Interviewer: A phenylalanine on a loop stands out at this site on the UPF0102 protein Cphy_2398, from Lachnoclostridium phytofermentans. The target sequence is: MNKKVEGLTKETEAANYLSEQGYQILARNYRCRLGEIDIVARENGYLVFVEVKYRTNVEKGFPEEAITIQKQRRITNTAKYYLLVNRLPESTPCRFDVVVMLKEEIRLIKNAFDAYGS

The starting nanobody is: DVQLVESGGGLVQAGGSLRLSCAASGFTLGDYNMYWGRQAPGKGREWVSGISSDGSFKAYAKSVKGRFTISRDNAKNTLYLQMNNLKPEDTALYYCARESPYADEFDYWGQGTQVTVSS

Co-folded model of the target and the binder:
Amino acid sequence: MNKKVEGLTKETEAANYLSEQGYQILARNYRCRLGEIDIVARENGYLVFVEVKYRTNVEKGFPEEAITIQKQRRITNTAKYYLLVNRLPESTPCRFDVVVMLKEEIRLIKNAFDAYGS
Amino acid sequence: DVQLVESGGGLVQAGGSLRLSCAASGFTLGDYNMYWGRQAPGKGREWVSGISSDGSFKAYAKSVKGRFTISRDNAKNTLYLQMNNLKPEDTALYYCARESPYADEFDYWGQGTQVTVSS
Repeated sequence: MNKKVEGLTKETEAANYLSEQGYQILARNYRCRLGEIDIVARENGYLVFVEVKYRTNVEKGFPEEAITIQKQRRITNTAKYYLLVNRLPESTPCRFDVVVMLKEEIRLIKNAFDAYGS
Repeated sequence: DVQLVESGGGLVQAGGSLRLSCAASGFTLGDYNMYWGRQAPGKGREWVSGISSDGSFKAYAKSVKGRFTISRDNAKNTLYLQMNNLKPEDTALYYCARESPYADEFDYWGQGTQVTVSS
């Protein structure tokens, strides 16, 4: 019925899953002019930027965990903005993770891609 | 019709090299970010490398970084993957894919070309 409410429910499930895996959730649905990040968290000494992907079918061609270059660029730029606004140094240990949700299965891919431009 | 056709696969000894090609038709390659992926027997699909439309940004999976080089020749509408120092674990069906201009997803991919690396 309401796609916006459904999307928020899926992100809440991802955030709960990450918490169970030892992540400390710092922000959800972080947005700025440069882009958006679904979840910002801290885990194992890293500041972690998480993309949540909801998939209905694994038979589509390319790997479900793959993030397009356009998306990697936007997430990277938004992450840099997060560091700036929160007065965190460029040397802050950062990581980009992906949570893939397929029906009731959740897969966590740590370090799914490197910062765009690195 | 959009088509992506891979070629250049084959049987090669460990330590060897191959160059894969992906010929694009039905669209202008230079307008799109492009990717290589692979699927080994009995395993899931793995992304390998990506390249931006103008070639200014390239990315590689950690398992292939330093050994593989993605490139494009937009004038020939062709994407390439130079694979050096091949290992048996690189054995897979290799395919190219196009990034959708409308969504953060992939919209077309080829049937692939087989690469087999013997020990």

How do they meet?

Designer: Every structure and outcome here is computed rather than measured. Numbering runs sequentially along each chain, without an antibody scheme. That phenylalanine, target Phe62, lies among binder Tyr35, Trp47, Tyr95, Ala97 and Phe106. Of the binder's variable loops, CDR1 and CDR2 touch target Ile69, while CDR3 reaches the polar residues nearby.

Interviewer: Does the Y35M/F57S/D104E variant hold on to the target more tightly?

Designer: Seemingly not; its predicted grip stays similar, so the start remains the running best. In CDR1, Met35 touches target Pro63, giving up the tyrosine's contacts with Phe62, Thr68 and Ile69. In CDR2, Ser57 trades aromatic packing for a hydrogen bond to target Tyr116. In CDR3, the longer Glu104 keeps the salt bridges to target Lys71 and Arg74. A new bridge from framework Arg45 to target Glu64 may help offset the losses.

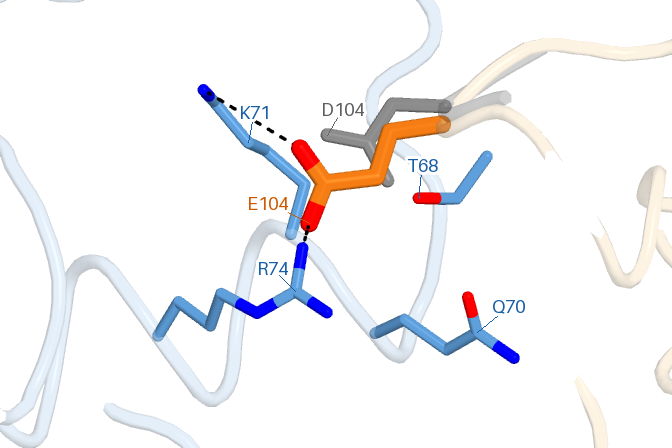
D104E near target Lys71 and Arg74, with the old side chain gray, the new one orange and target residues blue. Here and below, any dashes link polar atoms that lie close in one sampled model; a bond that most other predictions lack is treated as absent in the text.

Interviewer: Hypothetically, would G55P/S56T/E99Q make this binder worse or better?

Designer: Far worse, by prediction, with no reliable placement on the target. Binder Gly55 and Ser56 have no stable contacts to lose, whereas Glu99 in CDR3 hydrogen-bonds to target Gln70 and the Ile69 backbone. Proline might distort CDR2, or glutamine might upset those bonds; this trial cannot separate the causes.

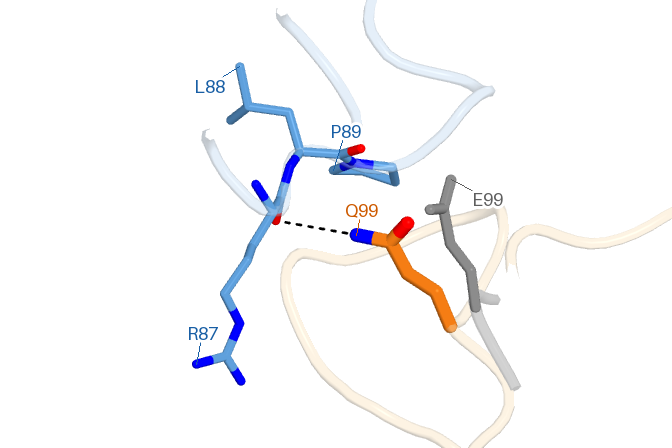
E99Q with the binders superposed, near target Arg87, Leu88 and Pro89.

Interviewer: Does N33D/S56T/E99Q weaken or strengthen binding?

Designer: It weakens predicted binding. In CDR1, Asp33 only grazes target Ile69, where asparagine rests against it, and binder Thr56 stays out of contact. Binder Gln99 bonds to target Thr68 in place of Ile69 and Gln70. An amide has one accepting oxygen to a carboxylate's two, which may matter here, though the substitutions come together.

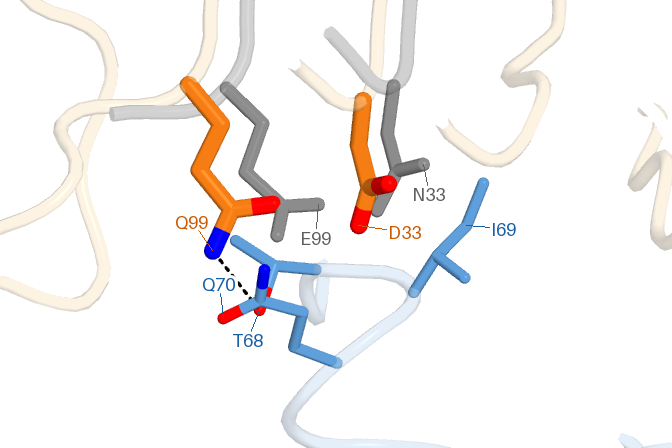
E99Q and N33D beside target Thr68, Ile69 and Gln70.

Interviewer: Verdict on N33Y/F57I/E99T?

Designer: Detrimental, in the prediction, and the nanobody docks differently. Its Tyr33 meets target Leu83, Leu84 and Glu90, its Ile57 meets Leu34, Asn77 and Tyr81, and its Thr99 meets Pro89. All three original residues engage target Ile69, so replacing them together plausibly removes an anchor.

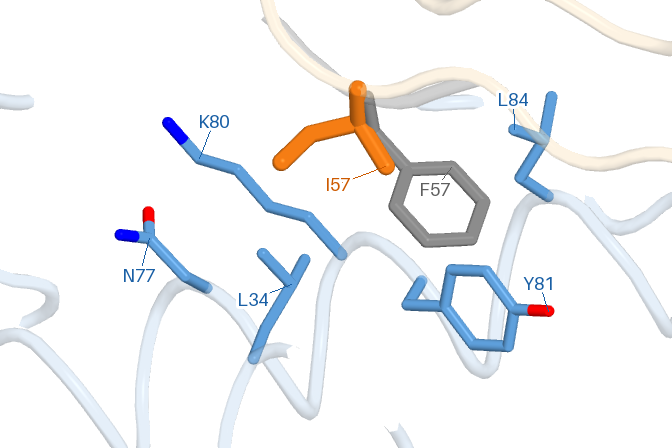
F57I with the binders superposed, near target Leu34, Asn77 and Tyr81.

Interviewer: Does the S56E variant hold on more tightly?

Designer: Seemingly not; the modelled grip is much the same. Neither serine nor glutamate at this CDR2 position makes a lasting contact, so the added charge appears to have no partner in this pose.

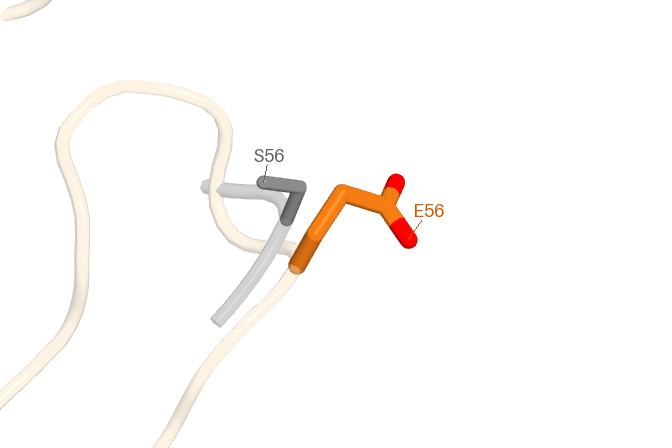
S56E, with no target residue close enough to draw.

Interviewer: Would L29F/F57Y/E105S make it worse at binding, or better?

Designer: Neither, as computed, so the start still stands. Binder Tyr57 keeps the ring's contacts with target Ile69, Tyr116 and Gly117, and gains a hydrogen bond to Gln72. Binder position 29 stays clear of the target, and 105 only brushes it. A new hydrogen bond may merely repay the cost of taking a polar group out of water.

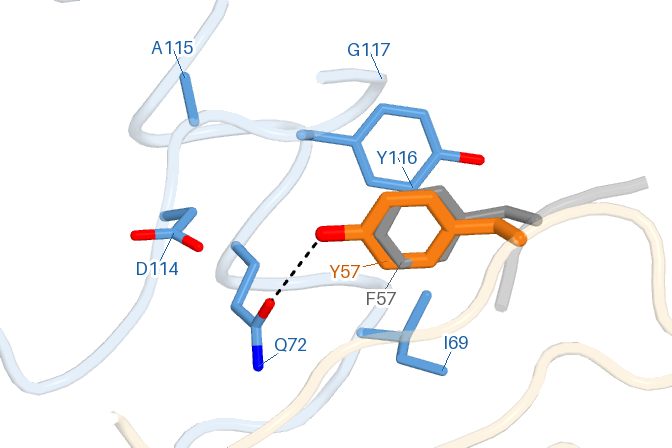
F57Y among target Ile69, Gln72, Tyr116 and Gly117.

Interviewer: Does K58W weaken or strengthen binding?

Designer: It greatly strengthens predicted binding and becomes the running best. Lysine at this CDR2 position has no steady partner. Tryptophan lies against target Tyr116 and Gly117, and its backbone hydrogen-bonds to that of Tyr116. The broad ring probably helps seat CDR2 along the target's last strand. The interface also rearranges: binder Trp47 leaves target Phe62 and gains Gln72 and Phe113, while binder Ser56 bonds to target Arg73.

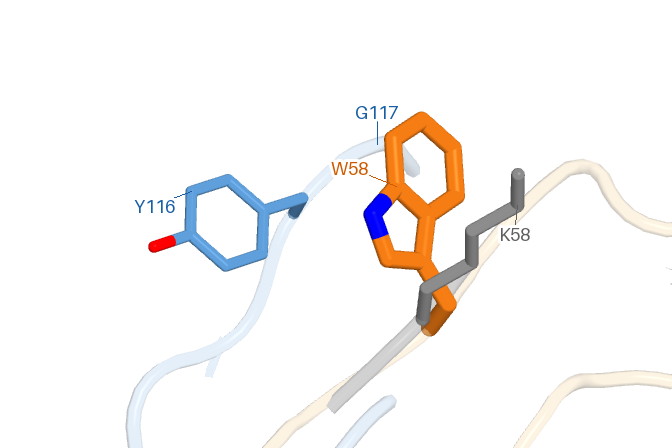
K58W with the binders superposed, beside target Tyr116 and Gly117.

Interviewer: Verdict on S56E in this background?

Designer: Beneficial, by prediction, and it is carried forward. Binder Glu56 keeps a backbone bond with target Ser118 but loses the serine's bond to Arg73, which now forms a salt bridge with binder Asp54. The gain may therefore be indirect. It would depend on CDR2 already lying near that arginine, which fits the earlier neutral result.

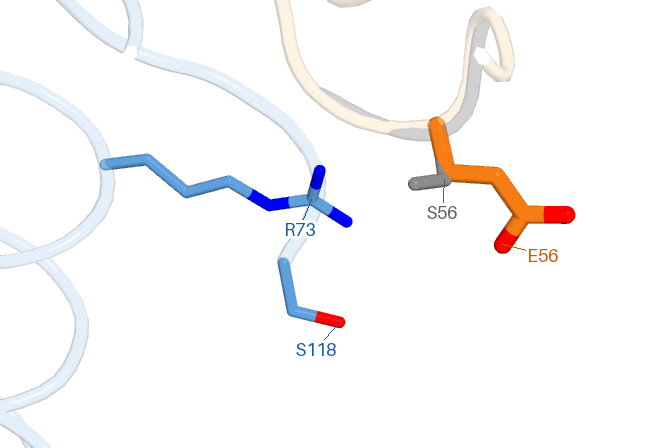
S56E beside target Arg73 and Ser118.

Interviewer: Does the F57Y/W58K/E105S variant grip more tightly?

Designer: Seemingly not; its predicted grip loosens sharply. The pose shifts, and binder Lys58 loses touch with target Tyr116. Binder Tyr57 bonds to target Gln72 but lacks the phenylalanine's contacts with Arg73, Thr76, Ala115 and Ser118. The binder's Asp54 salt bridge and Glu56 backbone bond vanish too. Ser105 removes a binder charge close to target Glu59, but any relief seems small beside the disruption of CDR2.

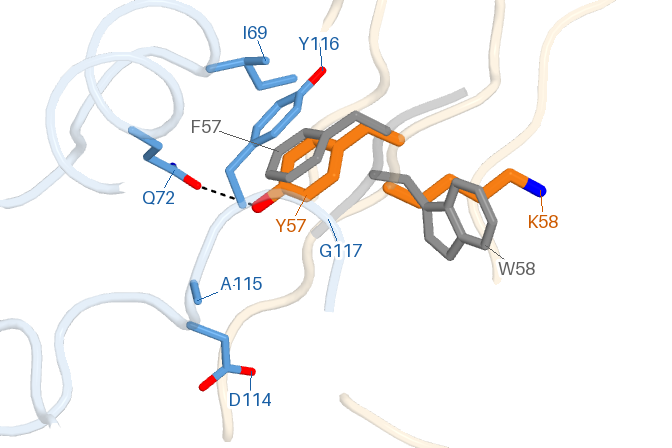
F57Y and W58K with the binders superposed, near target Ile69, Gln72 and Tyr116.

Interviewer: Hypothetically, would D107Y make the binder worse or better?

Designer: Far worse, as modelled, leaving no trustworthy pose. Asp107 in CDR3 has no stable target contact, so the contacts don't explain this. Perhaps the aspartate supports the loop's shape.

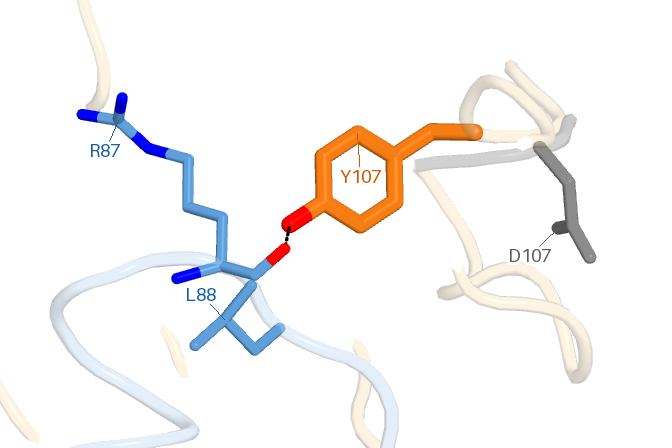
D107Y with the binders superposed, near target Arg87 and Leu88.

Interviewer: Does G30S/D31S/F106P weaken or strengthen binding?

Designer: It probably weakens it, though the prediction is uncertain. The two CDR1 positions lack steady contacts before and after. In CDR3, the smaller Pro106 still touches target Phe62 but loses the phenylalanine's reach to Thr68.

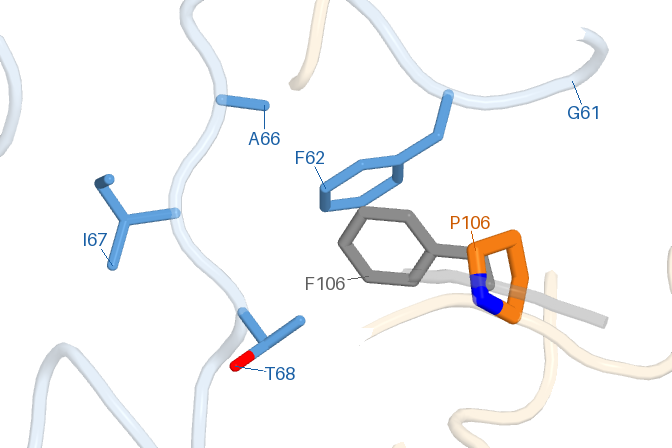
F106P near target Phe62, Ala66 and Thr68.

Interviewer: Verdict on F106P alone?

Designer: Probably detrimental again, by prediction, so it is not kept. The same contact with target Thr68 disappears, which suggests that the two serines are not needed to explain the previous trial.

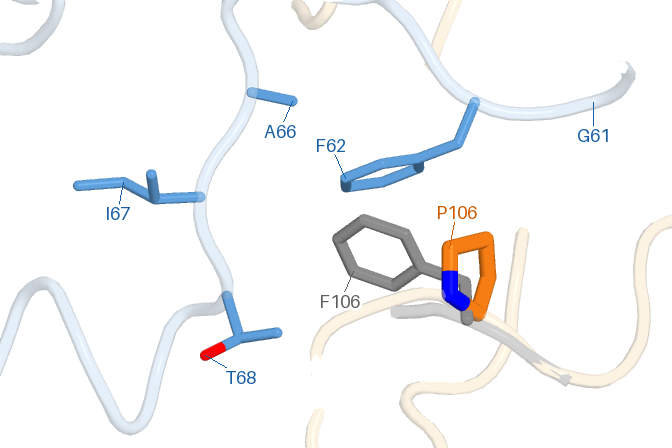
F106P alone, beside target Phe62 and Thr68.

Interviewer: Does the G55A/A103T/F106P variant hold on more tightly?

Designer: Seemingly yes; predicted binding improves, and all three substitutions enter the running best. Ala55 in CDR2, like the glycine, makes no lasting contact. Thr103 in CDR3 newly grazes target Thr68, binder Pro106 again keeps only target Phe62, and binder Asp104 loses a hydrogen bond to Thr68. These contacts don't account for the gain. The companions may favor loop shapes that suit proline, but neither can be credited individually.

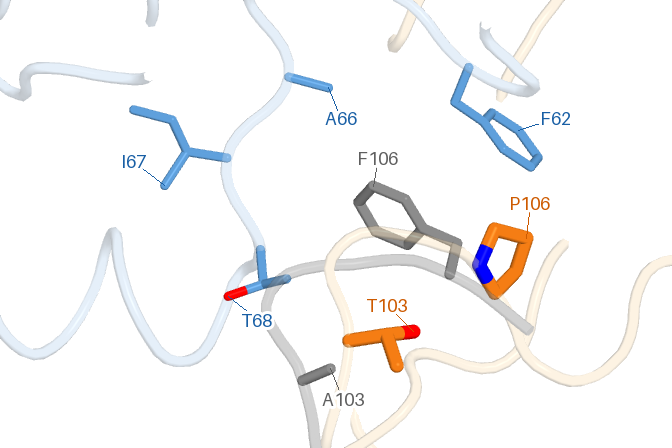
F106P and A103T near target Phe62, Ala66 and Thr68.

Interviewer: Would S52W make this binder worse or better?

Designer: Far worse, in the prediction, which finds no convincing way to dock it. Ser52 in CDR2 sits just at the edge of target Ile69 and Arg73, where there is probably too little room for tryptophan.

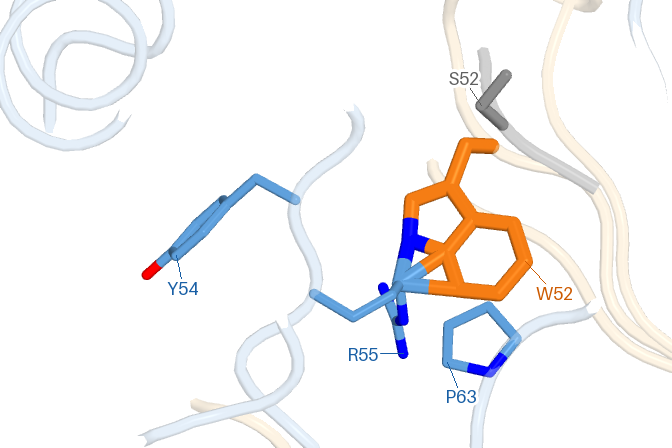
S52W with the binders superposed, near target Tyr54, Arg55 and Pro63.

Interviewer: Does W58K by itself weaken or strengthen binding?

Designer: It weakens modelled binding. Binder Lys58 retains the backbone bond to target Tyr116 but loses the packing against Tyr116 and Gly117. That suggests the tryptophan ring contributes something beyond the backbone pairing.

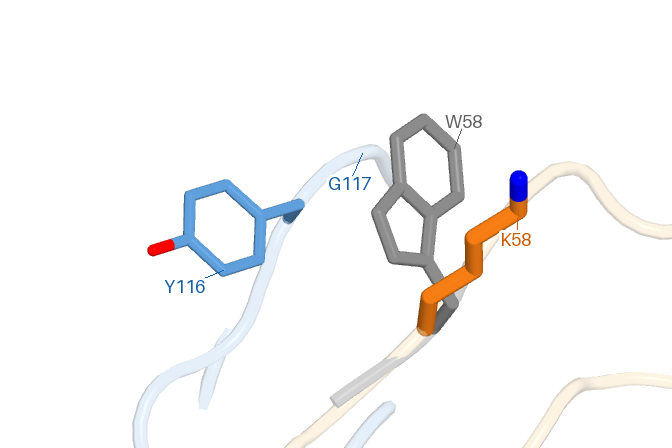
W58K beside target Tyr116 and Gly117.

Interviewer: Verdict on the reversal P106F?

Designer: Detrimental, as computed, so proline stays. Binder Phe106 touches target Ala66 as well as Phe62, and binder Tyr35 regains target Thr68 and Ile69, while binder Glu99 stops resting against Ile69. Added contacts evidently need not help. Since proline alone is probably harmful in the earlier background, its value seems to depend on binder Ala55, Thr103 or both.

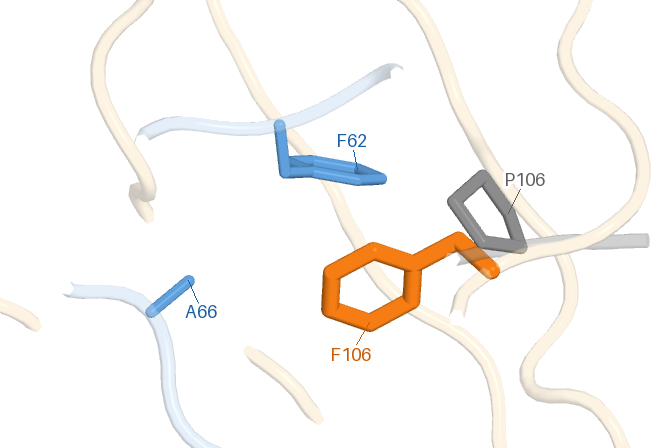
P106F beside target Phe62 and Ala66.

Interviewer: Does the P101Y variant hold the target more tightly?

Designer: Seemingly not; its predicted grip is far looser, with no dependable pose. Pro101 in CDR3 only skims target Gln70, so lost contact explains little. Proline's rigidity may shape the loop, or tyrosine may be too bulky.

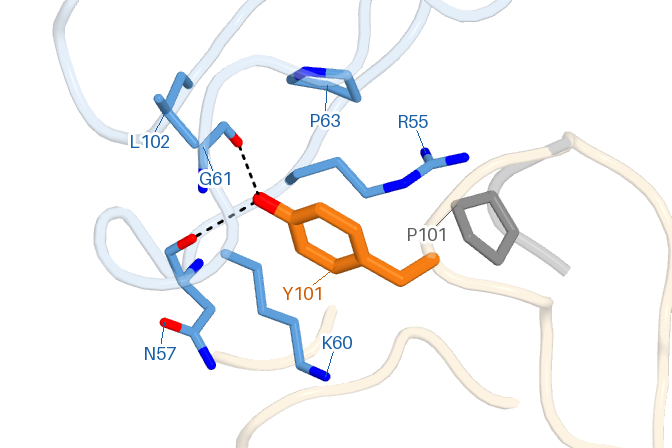
P101Y with the binders superposed, near target Arg55, Lys60 and Pro63.

Interviewer: Which design is best overall?

Designer: The one carrying G55A/S56E/K58W/A103T/F106P. It is predicted to bind far better than the start, with a confidently modelled interface. Its sequence is: DVQLVESGGGLVQAGGSLRLSCAASGFTLGDYNMYWGRQAPGKGREWVSGISSDAEFWAYAKSVKGRFTISRDNAKNTLYLQMNNLKPEDTALYYCARESPYTDEPDYWGQGTQVTVSS

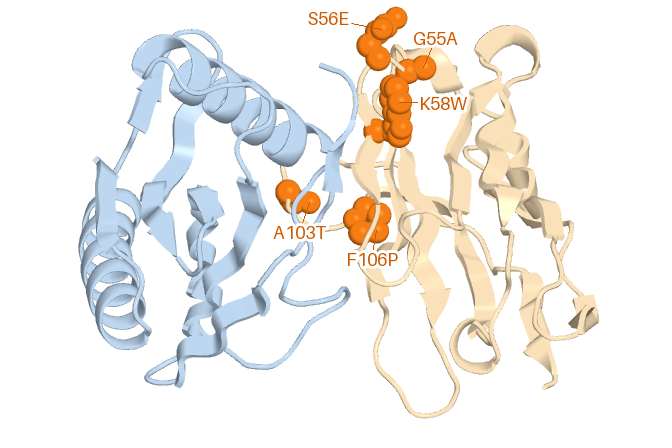
The whole final complex, target pale blue and binder pale orange, with side chains that differ from the start as orange spheres.

Interviewer: What does this target want from a binder?

Designer: The predictions favor CDR2 lying along the target's last strand and tail, with backbone bonds from binder Glu56, Trp58 and Tyr60 to target Ser118, Tyr116 and Asp114 respectively. The clearest side-chain preference is tryptophan at binder position 58. Beside it, the binder's aromatic Phe57 fits between the target's helix and strand, and acidic Asp54 pairs with target Arg73 once binder position 56 is glutamate. Framework Trp47 covers target Gln72 and Phe113.

Elsewhere, the favored design keeps binder Asn33 and the hydrogen-bonding Glu99 against target Ile69, and covers target Phe62 with binder Tyr35 and Pro106. That proline is favored only in the company of G55A/A103T. The predictions argue against large aromatics at binder positions 52, 101 and 107, and against replacing the binder's partners of Ile69 all at once. They also favor retrying a substitution after its surroundings change.